Researcher: The target is the cyclophilin TM1367-like domain-containing protein from a Nitrososphaeria archaeon.

Target sequence: MTAKHRLSVGIDIEIEGIGIARGELKRYLAPMTFDEIVKKLPIDGVAVLKENTLQISINVDIMRGSEKQVSKINRGDILYWPANNSILILLEERPAWFQSVKIGSVQEGLSTLSSVAQGARVKIKARD

Starting minibinder sequence: MTEEEEDELWELVLEEILKLYDDGDWDEKKIKRLLKEAKKNGVDTNYLERIIRWLERRREEDEAEAAQ

In silico complex, binder last:
């Protein structure tokens, strides 16, 4: 009996002009979204910084069912936004006003993300 | 039961279900028991049931691929 036991996955978020921020995705937050994202790492995307939120439009489709929506979004949260096929990183706490799914949080480098140039290339990779 | 305790129970139940899936020990009786206990303690199990159905589809897909 052998199964892949990944309840969390560390990620490196490499951003053109900035370097690497580090985060962690947690499976219990959104198991269907987590499994699809992790299966498709590494993922390329394009960043837009808007209203204290870093929005990364990604280059792969995430196929999943409906998952639990969040009512409160905290600084450092990593979310998936299905309507725009985007990963979001919250630079400040805010109320949830769109259908998004919390999938993890940034662990290191959050403060540097406010300096991301519009349209910067991003690569999200699993970390061991 | 406080809201925090309810969230903790929900997470424990979900983790157990995911472990059964990952370990290949998928057992419908154990899953039904976990859901019944969660519901008895006031946990909303609708989302858990959606996750379980999704996992069951993945198991069926994996079995179909292995048979080819």
């Amino acid at each position: 009996m052998t199964a892949k036991h990944r309840l969390s996955v560390g990620i490196d978020i490499e951003i053109e002009g900035i370097g690497i921020a580090r985060g962690e995705l947690k499976r219990y937050l959104a198991p269907m979204t987590f499994d699809e994202i992790v299966k498709k790492l590494p993922i390329d995307g394009v960043a837009v910084l808007k209203e204290n939120t870093l929005q990364i439009s990604i280059n792969v489709d995430i196929m999943r069912g409906s998952e639990k929506q969040v009512s409160k979004i905290n600084r450092g949260d990593i979310l998936y936004w299905p309507a725009n096929n985007s990963i979001l990183i919250l630079l400040e706490e805010r109320p949830a006003w769109f259908q998004s799914v919390k999938i993890g949080s940034v662990q290191e480098g959050l403060s540097t993300l406010s300096s991301v140039a519009q349209g910067a290339r991003v690569k999200i990779k699993a970390r061991d | 039961m406080t809201e925090e305790e309810e969230d903790e129970l929900w997470e424990l139940v979900l983790e157990e279900i995911l472990k059964l899936y990952d370990d290949g020990d998928w057992d419908e009786k154990k899953i039904k028991r976990l859901l019944k206990e969660a519901k008895k303690n006031g946990v909303d199990t609708n989302y858990l049931e959606r996750i379980i159905r999704w996992l069951e589809r993945r198991r069926e897909e994996d079995e179909a691929e292995a048979a080819q």

Modeller: Nothing here is measured in a lab; the structures are predicted, and each outcome is a model's judgement of the interface.

Researcher: The first trial is L18M/I51L. Should this binder hold the target worse than the starting design?

Modeller: Yes, it is predicted to bind worse. Both swaps keep a hydrophobic side chain but change its shape, in the binder's helix 1 and helix 3 respectively. Neither design has a reliable placement on the target, so contacts cannot explain the drop. The starting design remains the current lead.

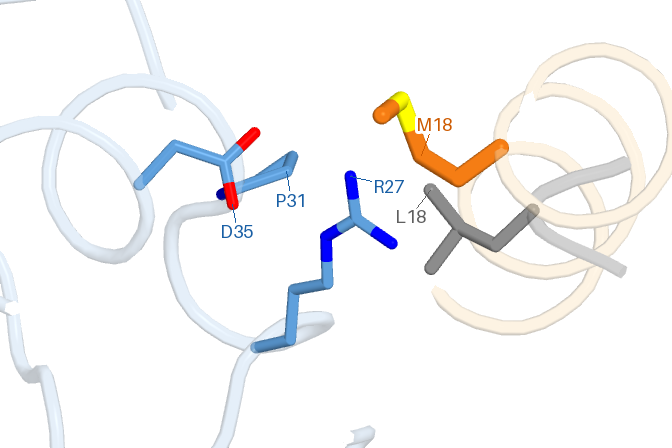
The binder's L18M swap, with the old side chain gray, the new one orange, and target residues R27, P31 and D35 blue. Only one of the repeated predictions is pictured each time, with dashes for its possible hydrogen bonds; the text counts only contacts that most of the models share.

Researcher: With W54V, does the binder become less sticky toward the target?

Modeller: Yes, less sticky in the prediction. A broad aromatic ring in helix 3 gives way to a small, branched side chain. Lost surface or valine's poorer fit to a helix could matter, but the binding pose is uncertain both before and after.

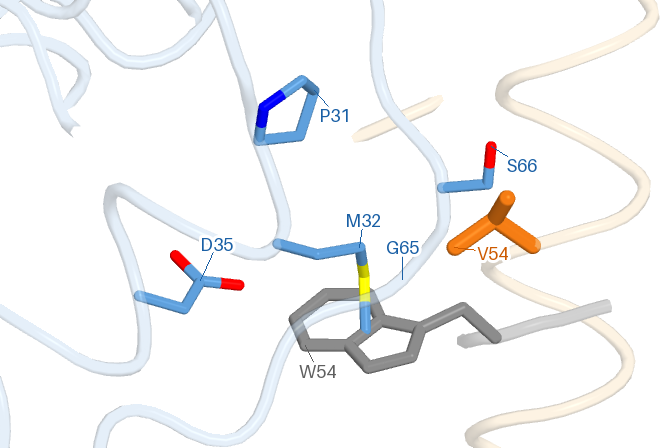
W54V, shown with target residues P31, M32, D35, G65 and S66.

Researcher: What verdict would you give D22G?

Modeller: Unfavourable; predicted binding goes down. Glycine removes a negative charge from helix 1 and makes the backbone more flexible. With no dependable pose, I cannot say which matters.

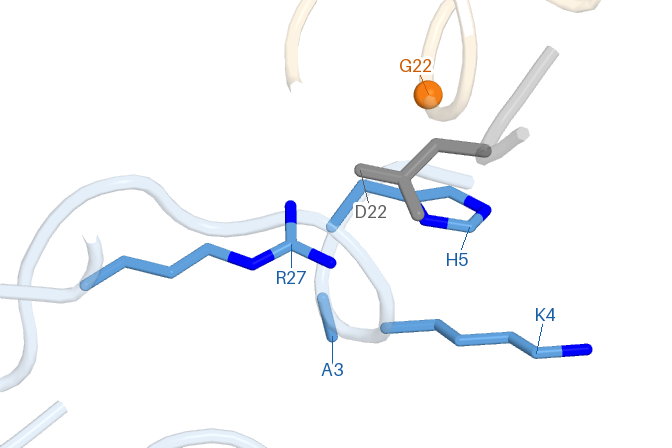
D22G, shown with target residues A3, K4, H5 and R27.

Researcher: Should R58K bind worse than the current lead?

Modeller: No, it is expected to bind about the same. The swap keeps a long, positively charged side chain in helix 3, and the binder's placement stays unresolved. It is not carried forward.

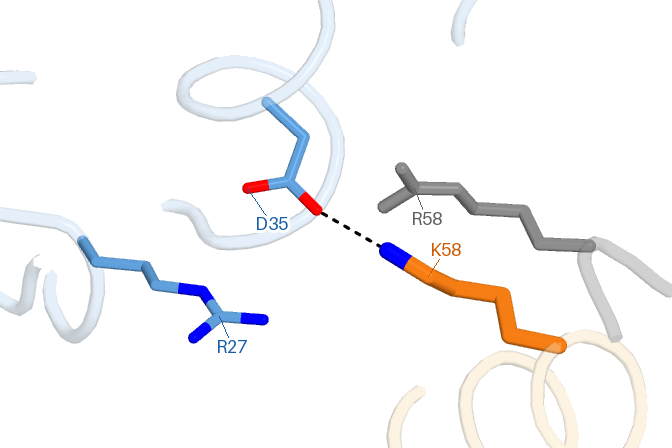
R58K, shown with target residues R27 and D35.

Researcher: Does D22Q/D25N make the binder less sticky?

Modeller: Yes, it is modelled as less sticky. Two acidic side chains, one in helix 1 and one in a loop, become neutral amides. There is still no trustworthy pose to explain the result, and the starting design stays.

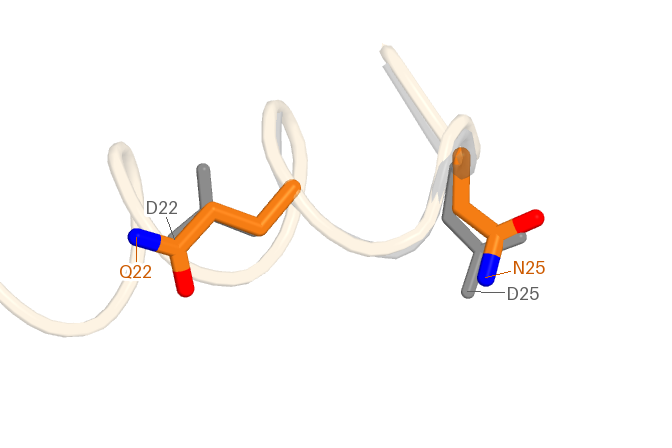
D22Q/D25N, with the old binder laid onto the new pose and no target residue near enough to draw.

Researcher: How would you judge E11F/R58Q for binding?

Modeller: Very favourable; predicted binding rises sharply, and the binder now has a well-defined pose. In helix 1, the new F11 lies against the target's Y28, L29, K68 and V70. A phenyl ring plausibly suits those nonpolar surfaces, including the lysine's hydrocarbon stem, better than a charged glutamate. In helix 3, Q58 only grazes the target's H5 and D35. The contacts point toward F11, but neither swap is tried alone, so the credit stays shared. This becomes the current lead.

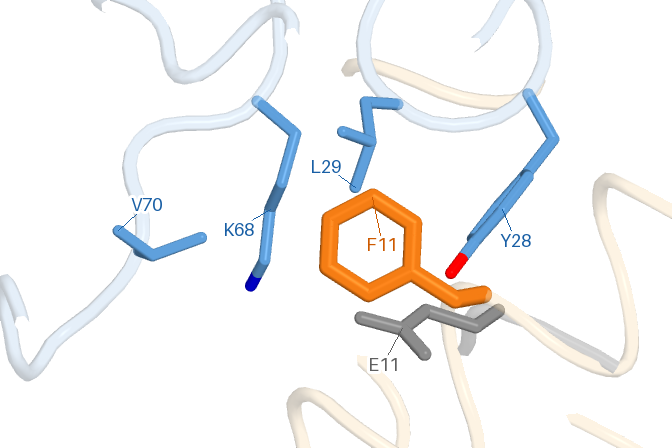
E11F with target residues Y28, L29, K68 and V70, the old binder laid onto the new pose.

Researcher: Should adding D7S/Y47E weaken binding relative to that design?

Modeller: Yes, it is predicted to bind far worse. In the current lead, the binder's D7 forms a salt bridge with target K68 and hydrogen bonds to the backbone and side chain of target S71. The binder's Y47 rests against target E67 and K68. Serine cannot keep the salt bridge, and glutamate would put a negative charge near target E67. Either could be why the variant has no reliable pose. Both swaps are dropped.

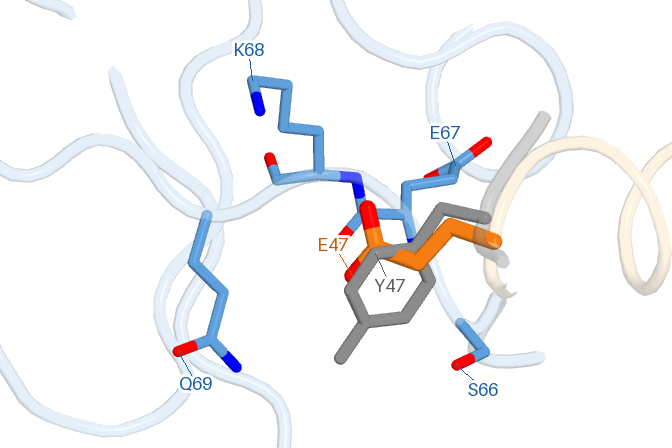
Y47E, shown with target residues S66, E67, K68 and Q69.

Researcher: Is the binder less sticky with Y21F/R50N?

Modeller: Yes, less sticky by prediction. The binder's Y21 leans on target H5, and its R50 brushes target S66. Once the first loses its hydroxyl and the second becomes short and neutral, neither keeps a consistent contact. Packing also disappears between binder F11 and target K68, and between binder E15 and target Y28, which suggests a wider shift. The current lead stands.

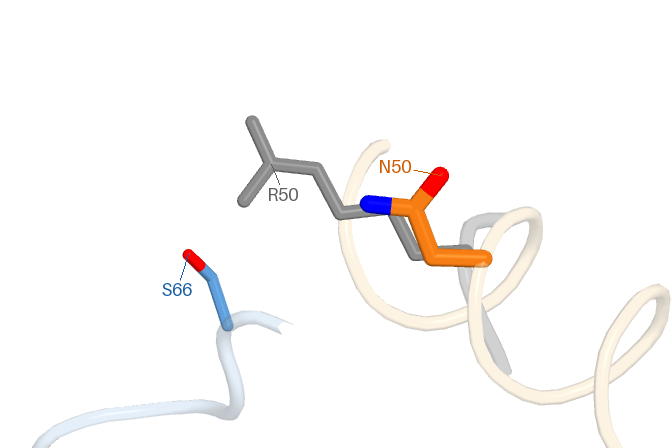
R50N, shown with target residue S66.

Researcher: What is your verdict on E4Y?

Modeller: Unfavourable; computed binding falls. The binder's E4, early in helix 1, only skims the target's loop residues S71 and K72. Tyrosine packs against that K72, but binder F11 loses its contact with target K68. An acid may suit the nearby lysine better than a ring does. The glutamate stays.

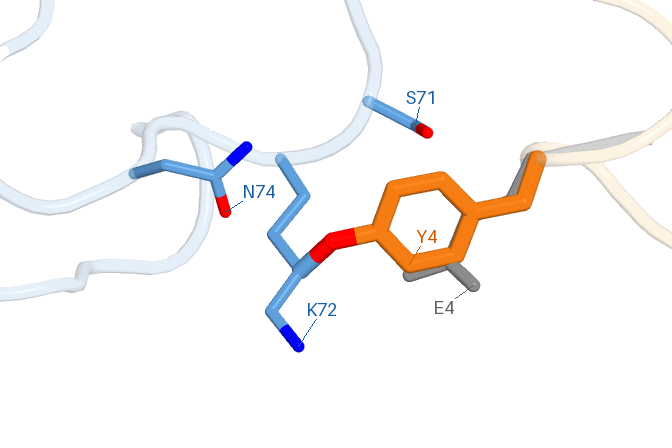
E4Y, shown with target residues S71, K72 and N74.

Researcher: Would L14Y/Y47T bind worse than the current lead?

Modeller: Yes, far worse in the model. The binder's L14 sits against target Y28 and P31, where tyrosine may be too bulky. Threonine at binder position 47 removes the ring that covers target E67 and K68. The variant has no settled placement, and the two effects cannot be separated. Neither swap is kept.

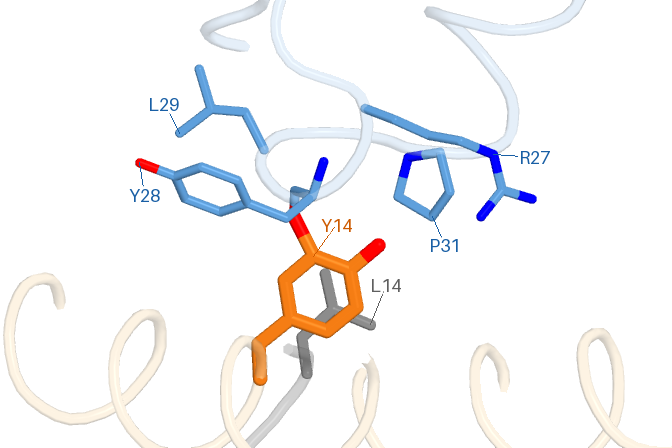
L14Y, shown with target residues R27, Y28, L29 and P31.

Researcher: Does the binder lose stickiness with D7S/L14P?

Modeller: Yes, it is predicted to lose a great deal, and its pose becomes uncertain. Serine again removes the charge that pairs with target K68. Proline replaces the leucine lying on target Y28 and P31 and, lacking a backbone amide hydrogen, probably disrupts helix 1. Either change could contribute, and both are discarded.

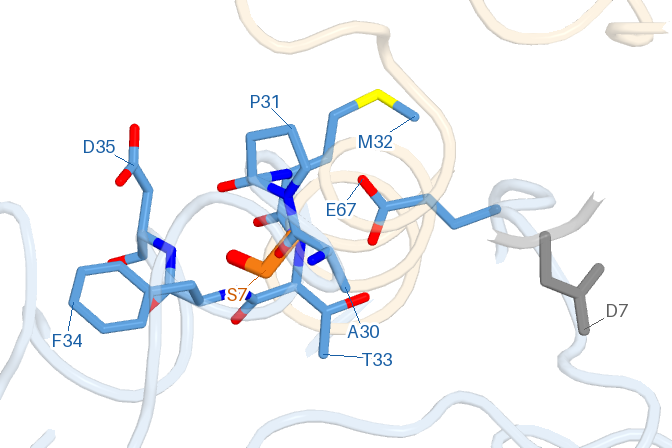
D7S with target residues A30 through D35 and E67, the variant laid onto the earlier design's pose.

Researcher: How does E3Q/L18A fare?

Modeller: Very unfavourably; predicted binding drops steeply. In the current lead, binder E3 rests on target S71, and binder L18 on target Y28 and P31. Glutamine keeps roughly the same size without the charge, whereas alanine removes most of a hydrophobic side chain. A gap over that target patch could explain why no clear pose remains, though L18A is not tested alone. The current lead is unchanged.

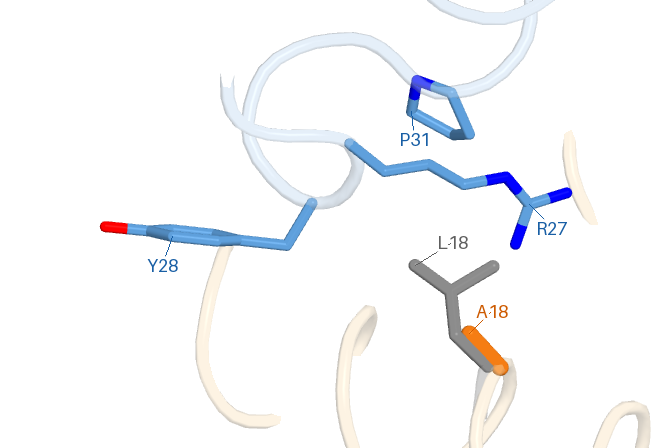
L18A with target residues R27, Y28 and P31, the variant laid onto the earlier design's pose.

Researcher: Should we expect weaker binding from E3I/D22L?

Modeller: Yes, it is expected to be far weaker. Two acids in helix 1 turn hydrophobic: E3, which lies against target S71, and D22, which lightly touches target H5, L7 and R27. These largely polar surroundings may suit greasy side chains poorly, but the variant gives no dependable pose to check that against. It is set aside.

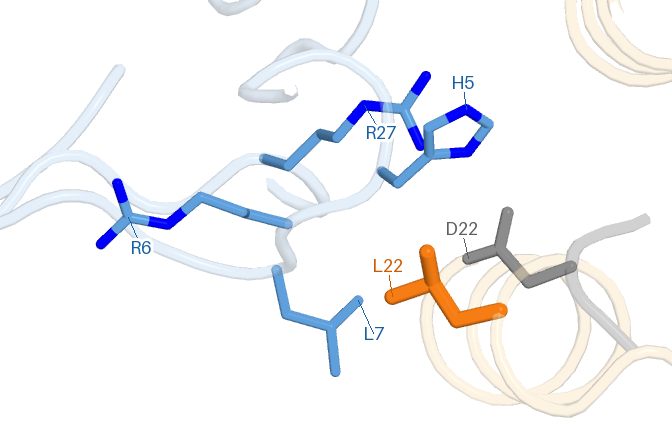
D22L, shown with target residues H5, R6, L7 and R27.

Researcher: With E3I/I51D, is the binder less sticky?

Modeller: Yes, much less sticky in the prediction, and it can no longer be placed reliably. Besides the same change next to target S71, this trial replaces the binder's I51, which packs against target P31 from helix 3. Burying an aspartate against a proline ring is likely costly, although E3I may share the blame. Neither is carried forward.

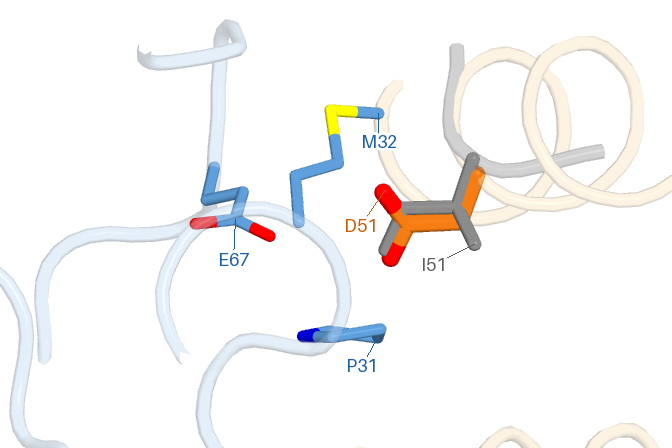
I51D, shown with target residues P31, M32 and E67.

Researcher: What verdict does R50E get?

Modeller: Unfavourable; modelled binding goes down. Both arginine and glutamate make only glancing contact with target S66, so the contacts do not explain it. The reversed charge might be unwelcome near target E67. The binder keeps R50.

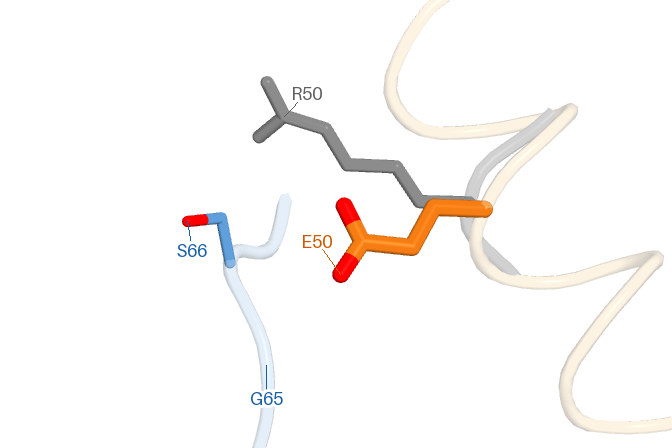
R50E, shown with target residues G65 and S66.

Researcher: Should E4R bind worse than the current lead?

Modeller: Yes, it is predicted to bind far worse, with no convincing pose. Although binder E4 makes little direct contact with target S71 and K72, arginine would bring a positive charge close to that lysine. Together with E4Y, this suggests a charge preference: acidic does best, neutral worse and basic much worse. The swap is rejected.

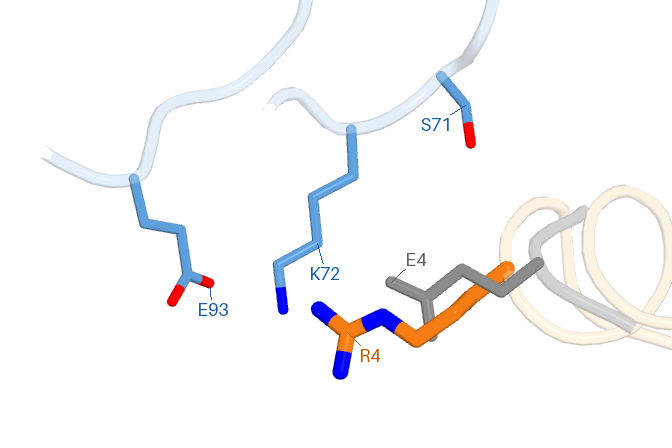
E4R, shown with target residues S71, K72 and E93.

Researcher: Does W10Y make the binder less sticky?

Modeller: No, it is predicted to become much stickier. Both rings pack against target K68 from helix 1, so the local contact does not explain the gain. Further along that helix, L18 now reaches target R27, and D22 forms a salt bridge with the same arginine. The smaller ring may let the helix settle more closely onto the target. This becomes the current lead.

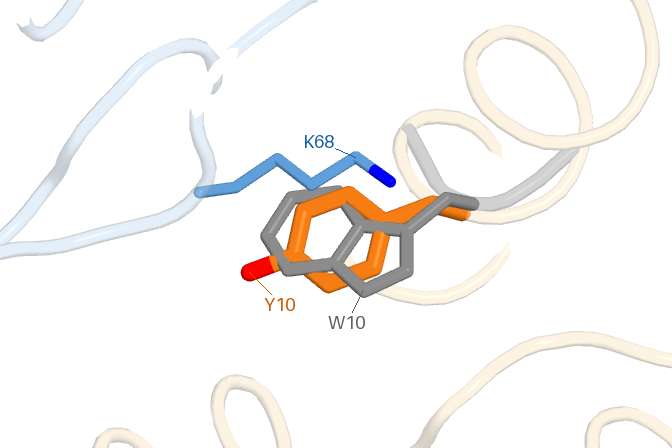
W10Y, shown with target residue K68.

Researcher: How would you rate D22E/R50Y on top of that?

Modeller: Unfavourable; computed binding declines. The binder's D22 hydrogen bonds to target H5 and pairs with target R27. The longer glutamate keeps both interactions, adding packing and a backbone hydrogen bond with that histidine. At binder position 50, tyrosine keeps arginine's packing against target M32 but loses its hydrogen bond to the backbone of target S66. Binder L18 also leaves target R27, and binder Y21 leaves target H5. The losses seem to outweigh the local gains, so neither swap is kept.

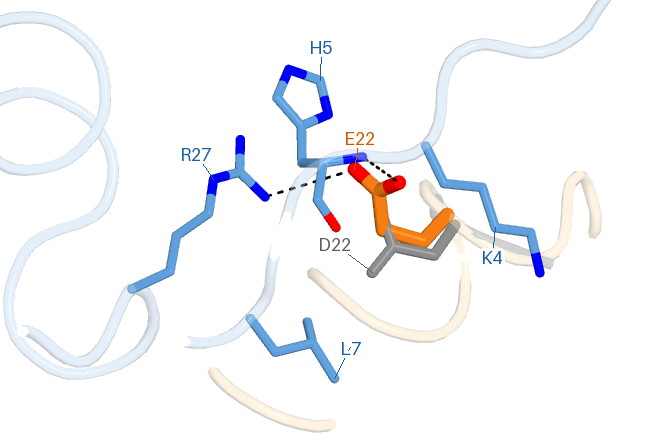
D22E, shown with target residues K4, H5, L7 and R27.

Researcher: Should E15D/Y21Q bind worse than the current lead?

Modeller: Yes, worse by prediction. The binder's shorter D15 still lies against target Y28. Its Q21 keeps contact with target H5 and adds a hydrogen bond to target R27, but the salt bridge from binder D22 to that arginine disappears. Glutamine may compete for the arginine, though the paired swaps leave the cause open. The current lead stays.

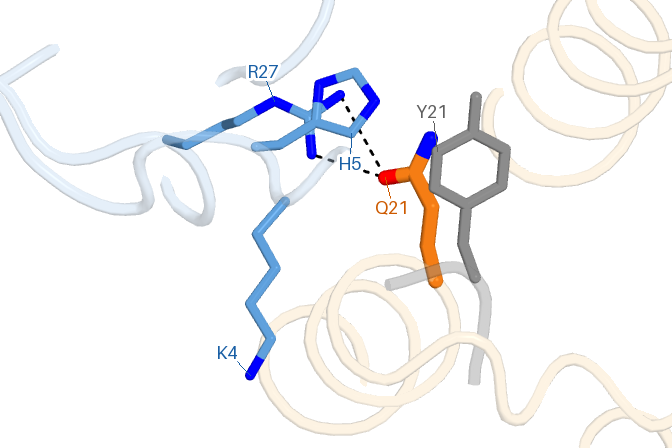
Y21Q, shown with target residues K4, H5 and R27.

Researcher: Which design comes out best overall?

Modeller: The one carrying W10Y/E11F/R58Q. It is predicted to bind far better than the start, with a confidently modelled interface.

Final sequence: MTEEEEDELYFLVLEEILKLYDDGDWDEKKIKRLLKEAKKNGVDTNYLERIIRWLERQREEDEAEAAQ

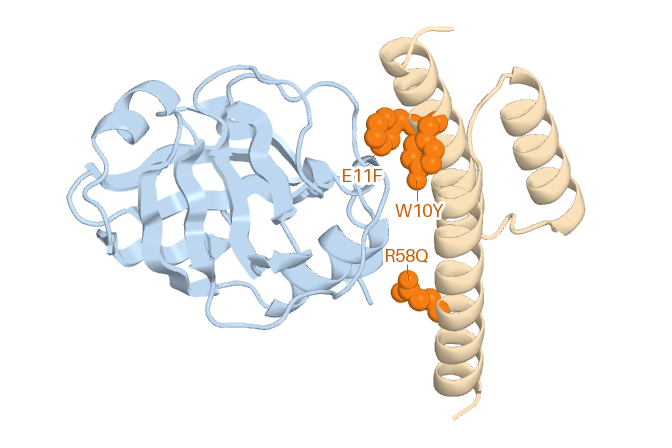
The whole final complex, with the target pale blue, the binder pale orange, and the side chains changed by W10Y/E11F/R58Q as orange spheres.

Researcher: What does this target want from a binder?

Modeller: The predictions favour a hydrophobic centre supplied by helices 1 and 3. The binder's aromatic F11 covers target Y28, L29, K68 and V70, while its L14, L18, I51 and W54 gather around target P31. The binder's Y10 and Y47 both lie against target K68, and at position 10 tyrosine is much preferred to tryptophan.

Around that centre, they favour acids facing the target's basic residues. Binder E4, D7, D22 and D62 pair with target K72, K68, R27 and K4 respectively, although D62 is never varied. Other supporting contacts join binder E3 and D7 to target S71, binder E15 to target Y28, and binder Y21 to target H5. Binder position 50 does best with arginine among the residues tried, reaching target M32 and the backbone of target S66.

The predictions argue against replacing the acid at binder position 4 or reversing the charge at 50. With less certainty, because the swaps come in pairs, they also argue against removing the acids at 3, 7 and 22, putting tyrosine or proline at 14, shrinking 18, losing the ring at 47, or placing a charge at 51. Finally, they favour keeping the whole interface seated, since variants that gain a local contact while losing others elsewhere are predicted to bind worse.